# Mutations in a minibinder against a DUF3189 family protein

The target was a DUF3189 family protein from a Syntrophomonadaceae bacterium.

Target sequence: MIIVLLGTTAVHQTMVAAYLYLNKINEVDFGRIEGYGDITLDDEGAPILIGADEAGNQVYTMGIGGNIEIGYRAITEFLQVMSVPVDTMLVYPVRMPGETIIWLIAKISRIPWGVGSVLNLNITKLIINRCIDSIHSTTEDLRLQVENRLGTGQQ

Starting binder sequence (79 residues): SEEQYKLYKKASKKASNLLRPDLKPHLYRELAAAGGDPGSEDNKKLINKITEKTVKPFKKILEHLFEKLMEYEEKKRGQ

Co-folded model of the target and the binder:
Amino acid sequence: MIIVLLGTTAVHQTMVAAYLYLNKINEVDFGRIEGYGDITLDDEGAPILIGADEAGNQVYTMGIGGNIEIGYRAITEFLQVMSVPVDTMLVYPVRMPGETIIWLIAKISRIPWGVGSVLNLNITKLIINRCIDSIHSTTEDLRLQVENRLGTGQQ
Amino acid sequence: SEEQYKLYKKASKKASNLLRPDLKPHLYRELAAAGGDPGSEDNKKLINKITEKTVKPFKKILEHLFEKLMEYEEKKRGQ
Repeated sequence: MIIVLLGTTAVHQTMVAAYLYLNKINEVDFGRIEGYGDITLDDEGAPILIGADEAGNQVYTMGIGGNIEIGYRAITEFLQVMSVPVDTMLVYPVRMPGETIIWLIAKISRIPWGVGSVLNLNITKLIINRCIDSIHSTTEDLRLQVENRLGTGQQ
Repeated sequence: SEEQYKLYKKASKKASNLLRPDLKPHLYRELAAAGGDPGSEDNKKLINKITEKTVKPFKKILEHLFEKLMEYEEKKRGQ
């Protein structure tokens, strides 16, 4: 199955959630997240492969812009019209307080020579650190959704 | 395949058309909260421009998803 984590960017809370889901980290450790905040990777919704879980499901992150809810609804309609089986692709919005601020910082960081790179590396980490419990809960909900899609959650 | 591509084009158009009805009311609410005049032709042009700048990149997002789906199906078929 393909797992796609949606965020306002592909390189912030989405990467943290992907790393936690894949058990690459057991707590938020930005130093162990390769490419965290690297806006050159967050290009026009290009999916970033983070890894595969133990069942072989491939995990990607995607940045879909400043309004995840509207974007997620449009993606859901797209998959429905395409008649994509529920066990082929799971699209999961990683929601957190401050997600729009992270997106704005990422846009500012594309301006060369500004303070945007400092904001991107420091302020986005502070925002995410204040939401660690929310991200852990999101990761556990994702595990349940994956189990349900693969039929292993029949309990 | 050519039939899957035609379905993708139809699906992409339908999904993109959902964005505009949701985005414009949202943008008009943001404009009003900032004290802007929704009756202004300059503000109407700005909202239309922001709407198209949001919808246009979203077609690329859907293209990326379609490419991943086709890659996955080809991999499954090769097994």

All structures and changes in binding reported here were computed, not measured.

Round 1. When introduced into the starting binder, the first reference, Leu65Ile/Tyr72Val was predicted to impair binding. Both positions lie in helix 2. Ile65 exchanged Leu65's contact with target Val4 for one with Phe78. Tyr72 had hydrogen-bonded to the backbone of target Met1 and packed against Met1, Ile2 and Thr88, whereas the short, nonpolar Val72 reached only Ile2. That loss may explain the decline, although neither mutation was tested alone.

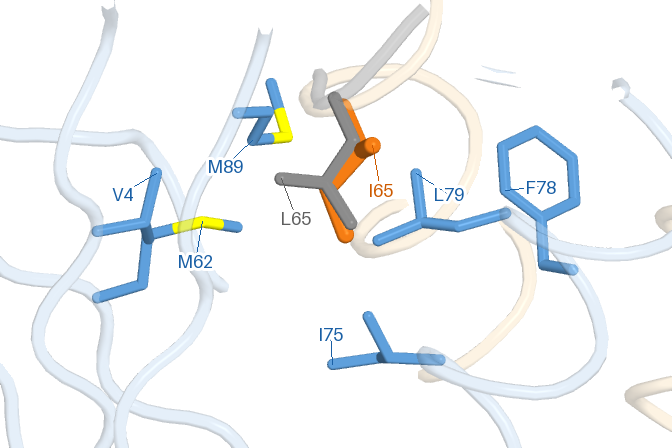
Leu65Ile near target Val4, Met62, Ile75, Phe78 and Met89, with the old side chain in gray, the new one in orange and target residues in blue. In every panel, a dashed line is a polar contact in that particular model; the text follows the consensus of the predictions, so the two can differ.

Round 2. Variant Leu46Arg/Pro57Ser was predicted to be strongly affinity-enhancing and became the reference. Neither helix 2 position made steady contact with the target before or after, so the contacts do not explain the gain. Proline lacks the amide hydrogen needed for regular helical bonding, and its removal may have steadied the helix just ahead of the binder's interface residue Phe58.

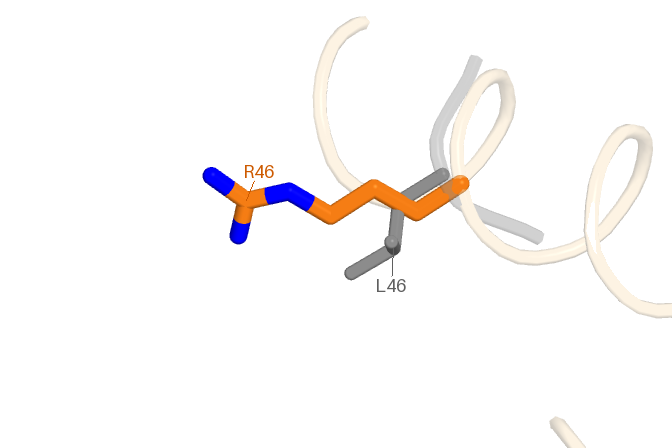
Leu46Arg, with no target residue near enough to be drawn.

Round 3. With Lys14Ile/His64Tyr, the modelled binder held the target about as firmly as the reference, which was retained. In helix 1, Ile14 packed against target Val81 as the lysine had. In helix 2, Tyr64 lost histidine's hydrogen bond to the backbone of target Glu44, but still lay against the Gly45, Ala46 and Pro47 loop and also reached Met62. The added packing may have offset the lost bond.

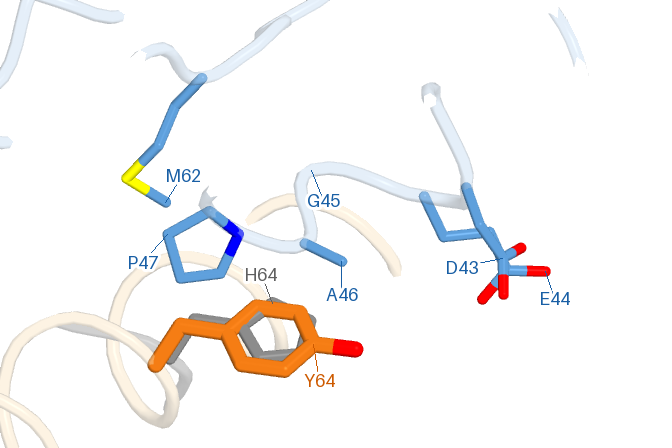
His64Tyr beside target residues Asp43 to Pro47 and Met62.

Round 4. For Ala15Met/Lys68Phe, the prediction was much worse binding, and the pair was discarded. In helix 1, Ala15 had touched target Phe78, and methionine extended to Ala74 and Glu77 as well. In helix 2, Phe68 added target Ile2 and Met89 to lysine's partners, Pro47 and Tyr60. However, binder Leu19 and Asp22 stopped packing on target Ile70, and binder Phe58 shifted from Ile75 to Ile70. The added bulk may have displaced the helices.

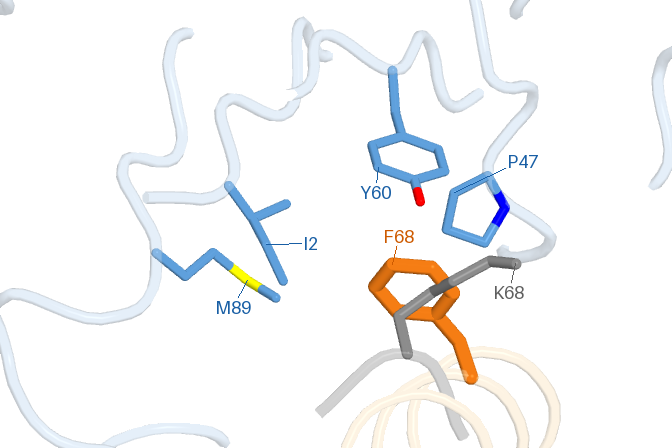
Lys68Phe among target Ile2, Pro47, Tyr60 and Met89.

Round 5. Taken as a pair, Lys60Leu/Phe66Tyr appeared binding-neutral in the model and was not adopted. Both positions lie in helix 2. Leu60 still packed against target Glu44 but could not form lysine's salt bridge, while Tyr66 preserved the aromatic contact with target Met82. The salt bridge therefore seemed dispensable, perhaps because water competes for such charged groups.

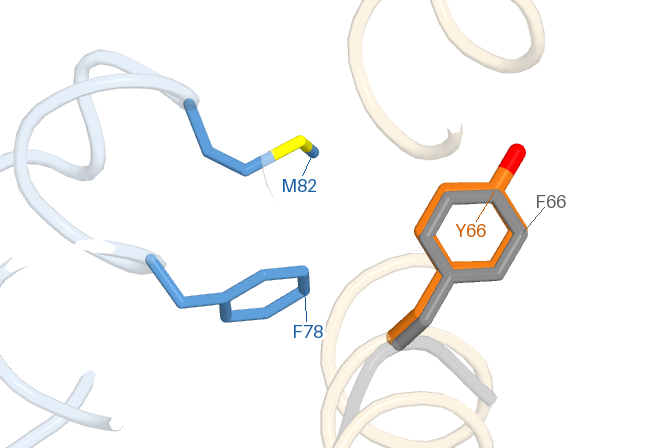
Phe66Tyr beside target Phe78 and Met82.

Round 6. Introducing Leu18Lys/Leu19Phe into helix 1 was predicted to impair binding, so the reference stood. Lys18 kept the contact with target Glu77 and added Arg73, but formed no salt bridge. Phe19 spread from target Ile70 onto Gly71 and Ala74, while binder Leu23 lost its packing on Ile70. A rigid ring may fit this stretch of target helix less well than leucine, although the lysine could also have been responsible.

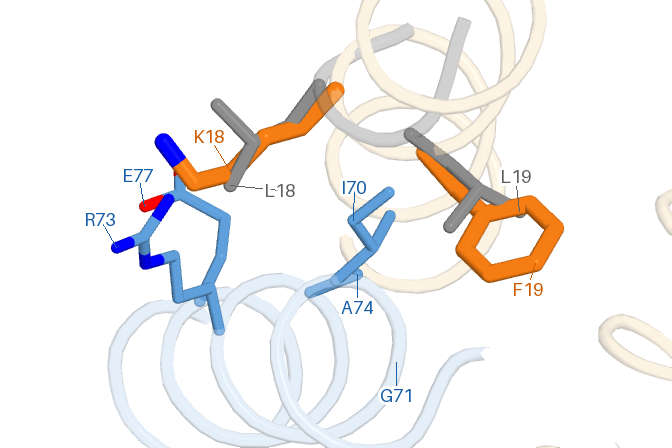
Leu18Lys and Leu19Phe facing target Ile70, Gly71, Arg73, Ala74 and Glu77.

Round 7. Variant Pro25Ala/His64Tyr was computed to be affinity-enhancing and became the reference. Position 25, in helix 1, had no steady target contact as either residue. Tyr64 again gave up the backbone hydrogen bond to target Glu44 while covering Gly45, Ala46 and Pro47, and binder Ile61 gained a contact with Gly45. Because His64Tyr had brought no gain alongside Lys14Ile, replacing proline with helix-favoring alanine was a plausible contributor, but its effect was not isolated.

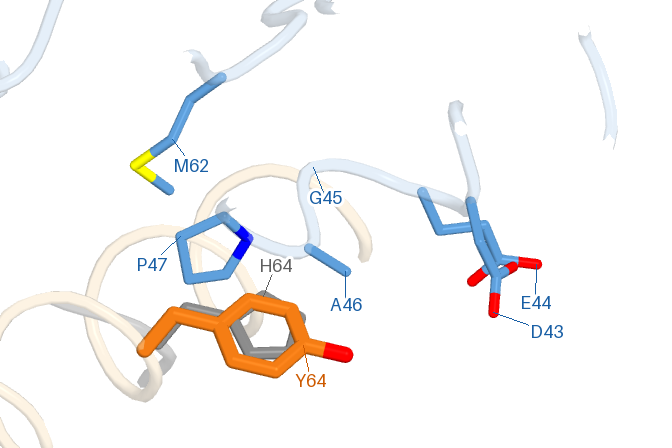
His64Tyr against the target loop from Asp43 to Pro47, with Met62 nearby.

Round 8. With Leu19Phe/Lys68Trp, the binder was predicted to hold the target far less firmly, and the reference was kept. Phe19 added target Gly71 to leucine's contacts with Ile70 and Ala74. Trp68 reached beyond target Pro47 and Tyr60 to Ile2 and Val4, while binder Leu65 lost Val4 and binder Tyr72 lost its hydrogen bond to Met1. Together with round 4, this suggested that a ring at position 68 disturbs packing that the flexible lysine accommodates, although Phe19 may have shared the cost.

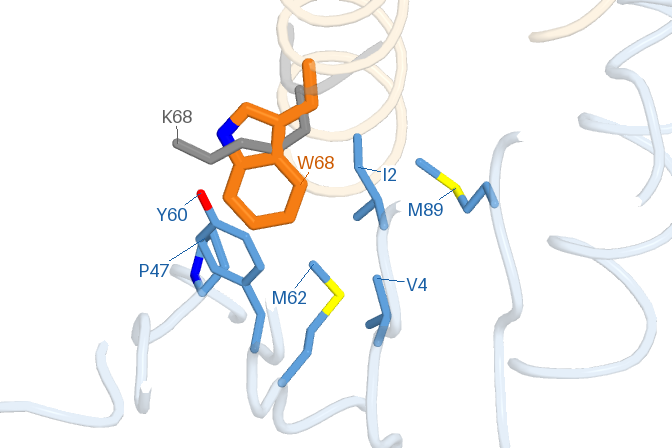
Lys68Trp among target Ile2, Val4, Pro47, Tyr60, Met62 and Met89.

Round 9. For Leu18Glu/Leu23Ala, the prediction was no appreciable difference, and the pair was not carried forward. Glu18 still packed against target Glu77, despite bringing two negative charges together. Position 23 only grazed target Ile70, whether leucine or alanine. Both helix 1 sites seemed tolerant, possibly because they lie at the margin of the interface, where solvent can screen charge.

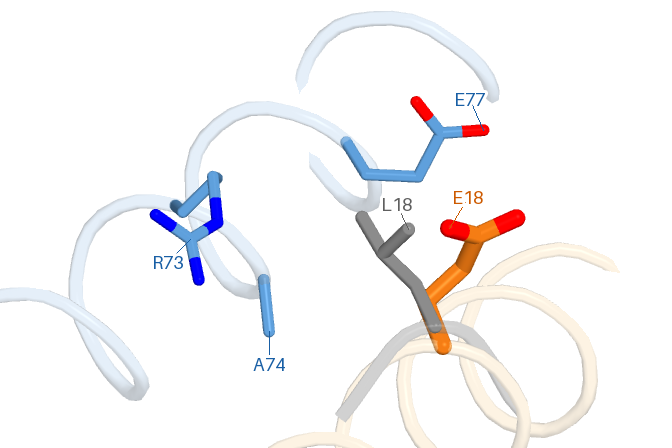
Leu18Glu near target Arg73, Ala74 and Glu77.

Round 10. Taken together, Tyr8Leu/Phe58Tyr appeared to disfavor binding in the model and was rejected. In helix 1, Tyr8 had spanned target Phe78 and Met82, whereas leucine reached only Phe78. In helix 2, Phe58 had rested on target Ile64, Gly71, Ala74 and Ile75. Tyr58 hydrogen-bonded to the Gly71 backbone and touched Ile70, but left Ala74 and Ile75. The new bond apparently did not compensate for the nonpolar packing lost at the two sites.

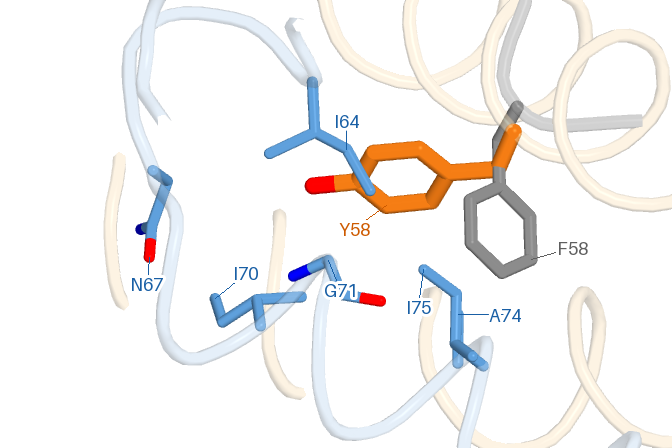
Phe58Tyr near target Ile64, Asn67, Ile70, Gly71, Ala74 and Ile75.

Round 11. When introduced into the reference, Ala11Phe/Tyr72Ile was predicted to impair binding severely and was dropped. In helix 1, Ala11 had fitted against target Phe78, Val81 and Met82. Phenylalanine exchanged Met82 for Glu77, and binder residues Tyr8, Lys14 and Ala15 each lost packing, consistent with a ring wedging the helix away. Ile72 retained only target Thr88 and, like valine in round 1, lacked the hydrogen bond to Met1.

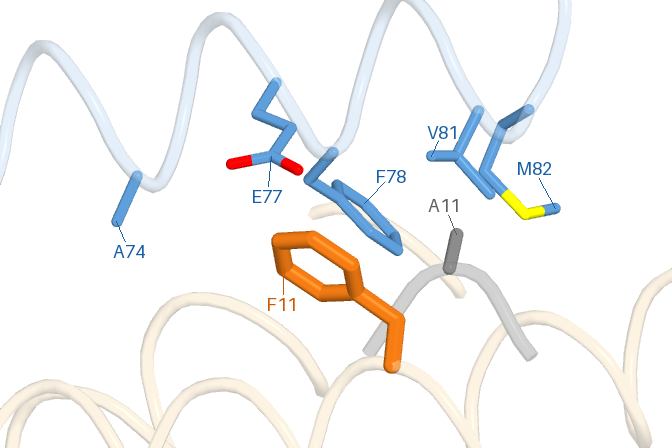
Ala11Phe facing target Ala74, Glu77, Phe78, Val81 and Met82.

Round 12. Variant Tyr8Asn/Phe58Tyr was predicted to be strongly affinity-lowering and was not retained. Asn8 still touched target Phe78 and Met82. Tyr58 again moved from target Ala74 and Ile75 toward Ile70, this time without the hydrogen bond. The variant differed from that of round 10 only at position 8, so the larger decline suggested that a small polar amide suits this hydrophobic patch less well than leucine.

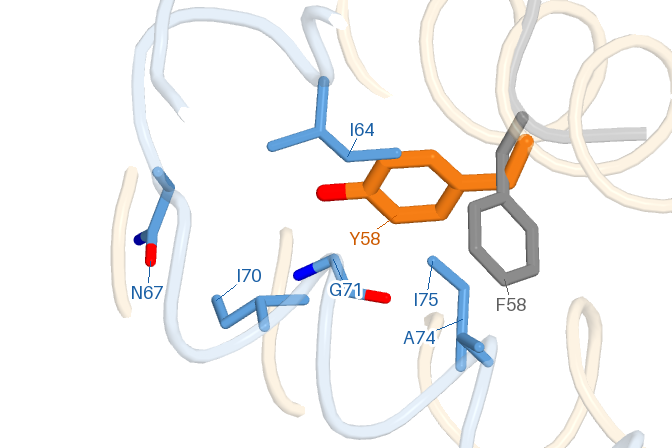
Phe58Tyr alongside target Ile64, Asn67, Ile70, Gly71, Ala74 and Ile75.

Round 13. With Tyr8Val/Phe58Val, the modelled binder held the target much less firmly, leaving the reference unchanged. Val8 maintained contact with target Phe78 and Met82, though with a smaller surface. Val58 only brushed target Ala74 and no longer reached Ile64, Gly71 or Ile75. Vacating the ring's site probably contributed, as may the low helix propensity of both valines.

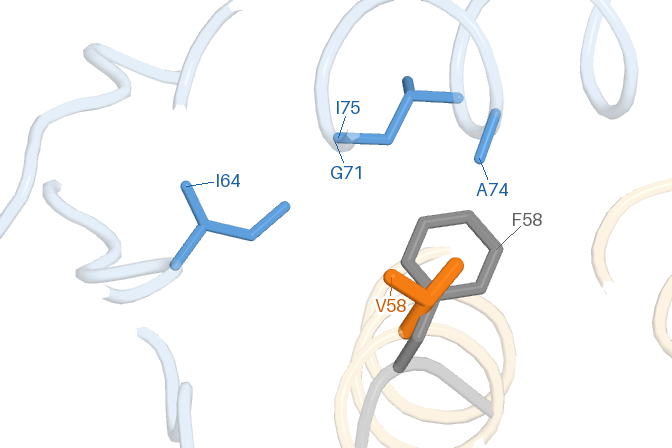
Phe58Val near target Ile64, Gly71, Ala74 and Ile75.

Round 14. For Leu18Met/Phe66His, the computed binding was essentially unchanged, and the reference remained. Met18 kept the contact with target Glu77 and added Arg73. His66 made only glancing contact with target Phe78 and Met82, where phenylalanine had packed on Met82. With the tolerance of Tyr66 in round 5, this suggested that position 66 contributes little.

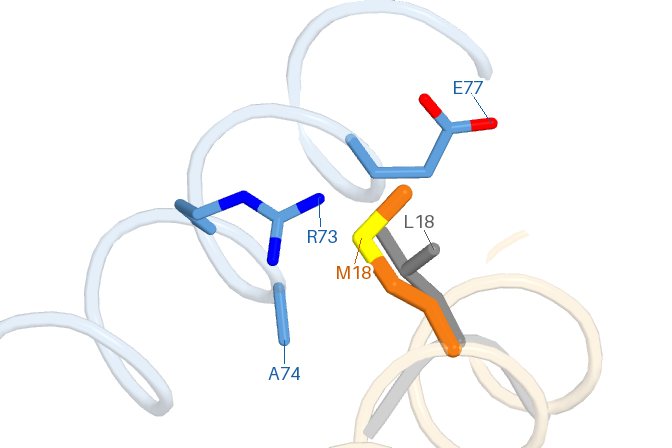
Leu18Met beside target Arg73, Ala74 and Glu77.

Round 15. As a pair, Tyr8Met/Ala15Asp appeared to disfavor predicted binding strongly and was discarded. Met8 preserved the contacts with target Phe78 and Met82. Asp15 still touched target Phe78, but placed a carboxylate beside that ring and close to the negative Glu77. Binder Leu7 and Lys14 lost target Val81, and binder Leu18 lost Glu77. Charge may be harder to accommodate here than at position 18, although the loss of Tyr8 could also have mattered.

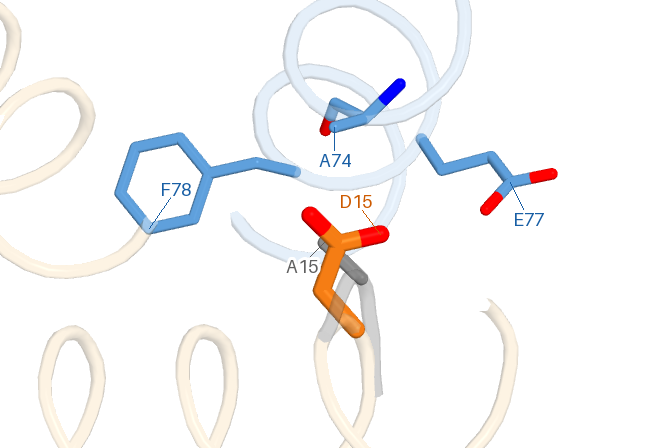
Ala15Asp near target Ala74, Glu77 and Phe78.

Round 16. Introducing Asp22Asn/Lys75Arg had no clear effect on predicted binding, and the pair was not adopted. In helix 1, Asn22 still packed on target Ile70 but lost aspartate's salt bridge to Arg73. In helix 2, Arg75 hydrogen-bonded to target Gln58, which lysine had scarcely reached. Either both polar interactions were minor or the changes cancelled.

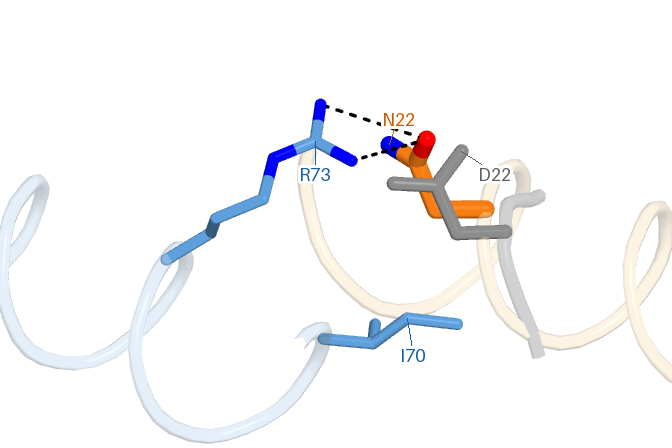
Asp22Asn beside target Ile70 and Arg73.

Round 17. Variant Leu7Phe/Ala15Tyr was computed to be strongly affinity-lowering and was rejected. In helix 1, Phe7 kept leucine's contacts with target Val81 and Met82. Tyr15 lay against target Ala74 instead of Phe78, while binder Lys14, Leu18 and Leu19 lost Val81, Glu77 and Ile70, respectively. As with methionine and aspartate, a side chain larger than alanine at position 15 appeared to hinder close packing of the helices.

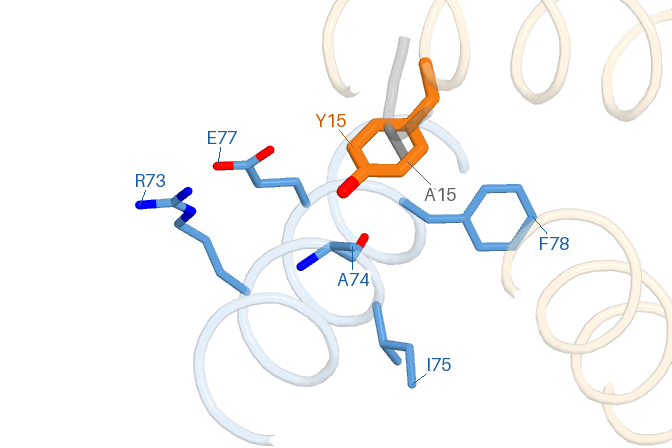
Ala15Tyr facing target Arg73, Ala74, Ile75, Glu77 and Phe78.

The best design overall was the round 7 reference, Pro25Ala/Leu46Arg/Pro57Ser/His64Tyr. It was predicted to bind far better than the starting binder, and its interface was modelled with confidence.

Final binder sequence: SEEQYKLYKKASKKASNLLRPDLKAHLYRELAAAGGDPGSEDNKKRINKITEKTVKSFKKILEYLFEKLMEYEEKKRGQ

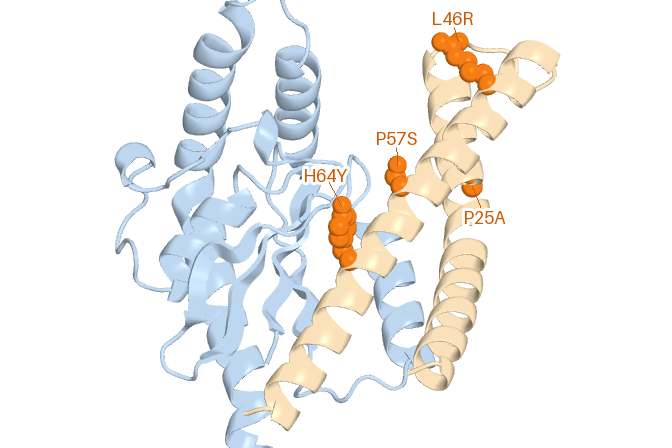
The final complex, with the target in pale blue, the binder in pale orange and side chains that differ from the start as orange spheres.

The predictions favored a binder that closely covers the target helix from Ile70 to Met82 and the adjoining strands. Since mutations were tested in pairs, the preferences of single positions remain inferences. In binder helix 1, they favored an aromatic Tyr8 over target Phe78 and Met82, small alanines at positions 11 and 15 against Phe78, and leucine at position 19 against Ile70 and Ala74. In helix 2, they favored the nonpolar ring of Phe58 over target Ile64, Gly71, Ala74 and Ile75, Leu65 against Val4, Met62, Ile75 and Met89, a flexible Lys68 along Pro47 and Tyr60, and Tyr72 hydrogen-bonded to the Met1 backbone.

Binder positions 14, 23 and 66 tolerated substitution, as did position 18 with glutamate or methionine, and the salt bridges from positions 22 and 60 seemed expendable. The predictions argued against bulk at positions 11 and 15, negative charge at 15, rings at 19 and 68, a hydroxyl at 58, and smaller side chains at 8, 58 and 72. Both predicted gains included the removal of a helical proline that made no steady target contact, suggesting that regular helices with the existing packing preserved served this target better than larger interface side chains.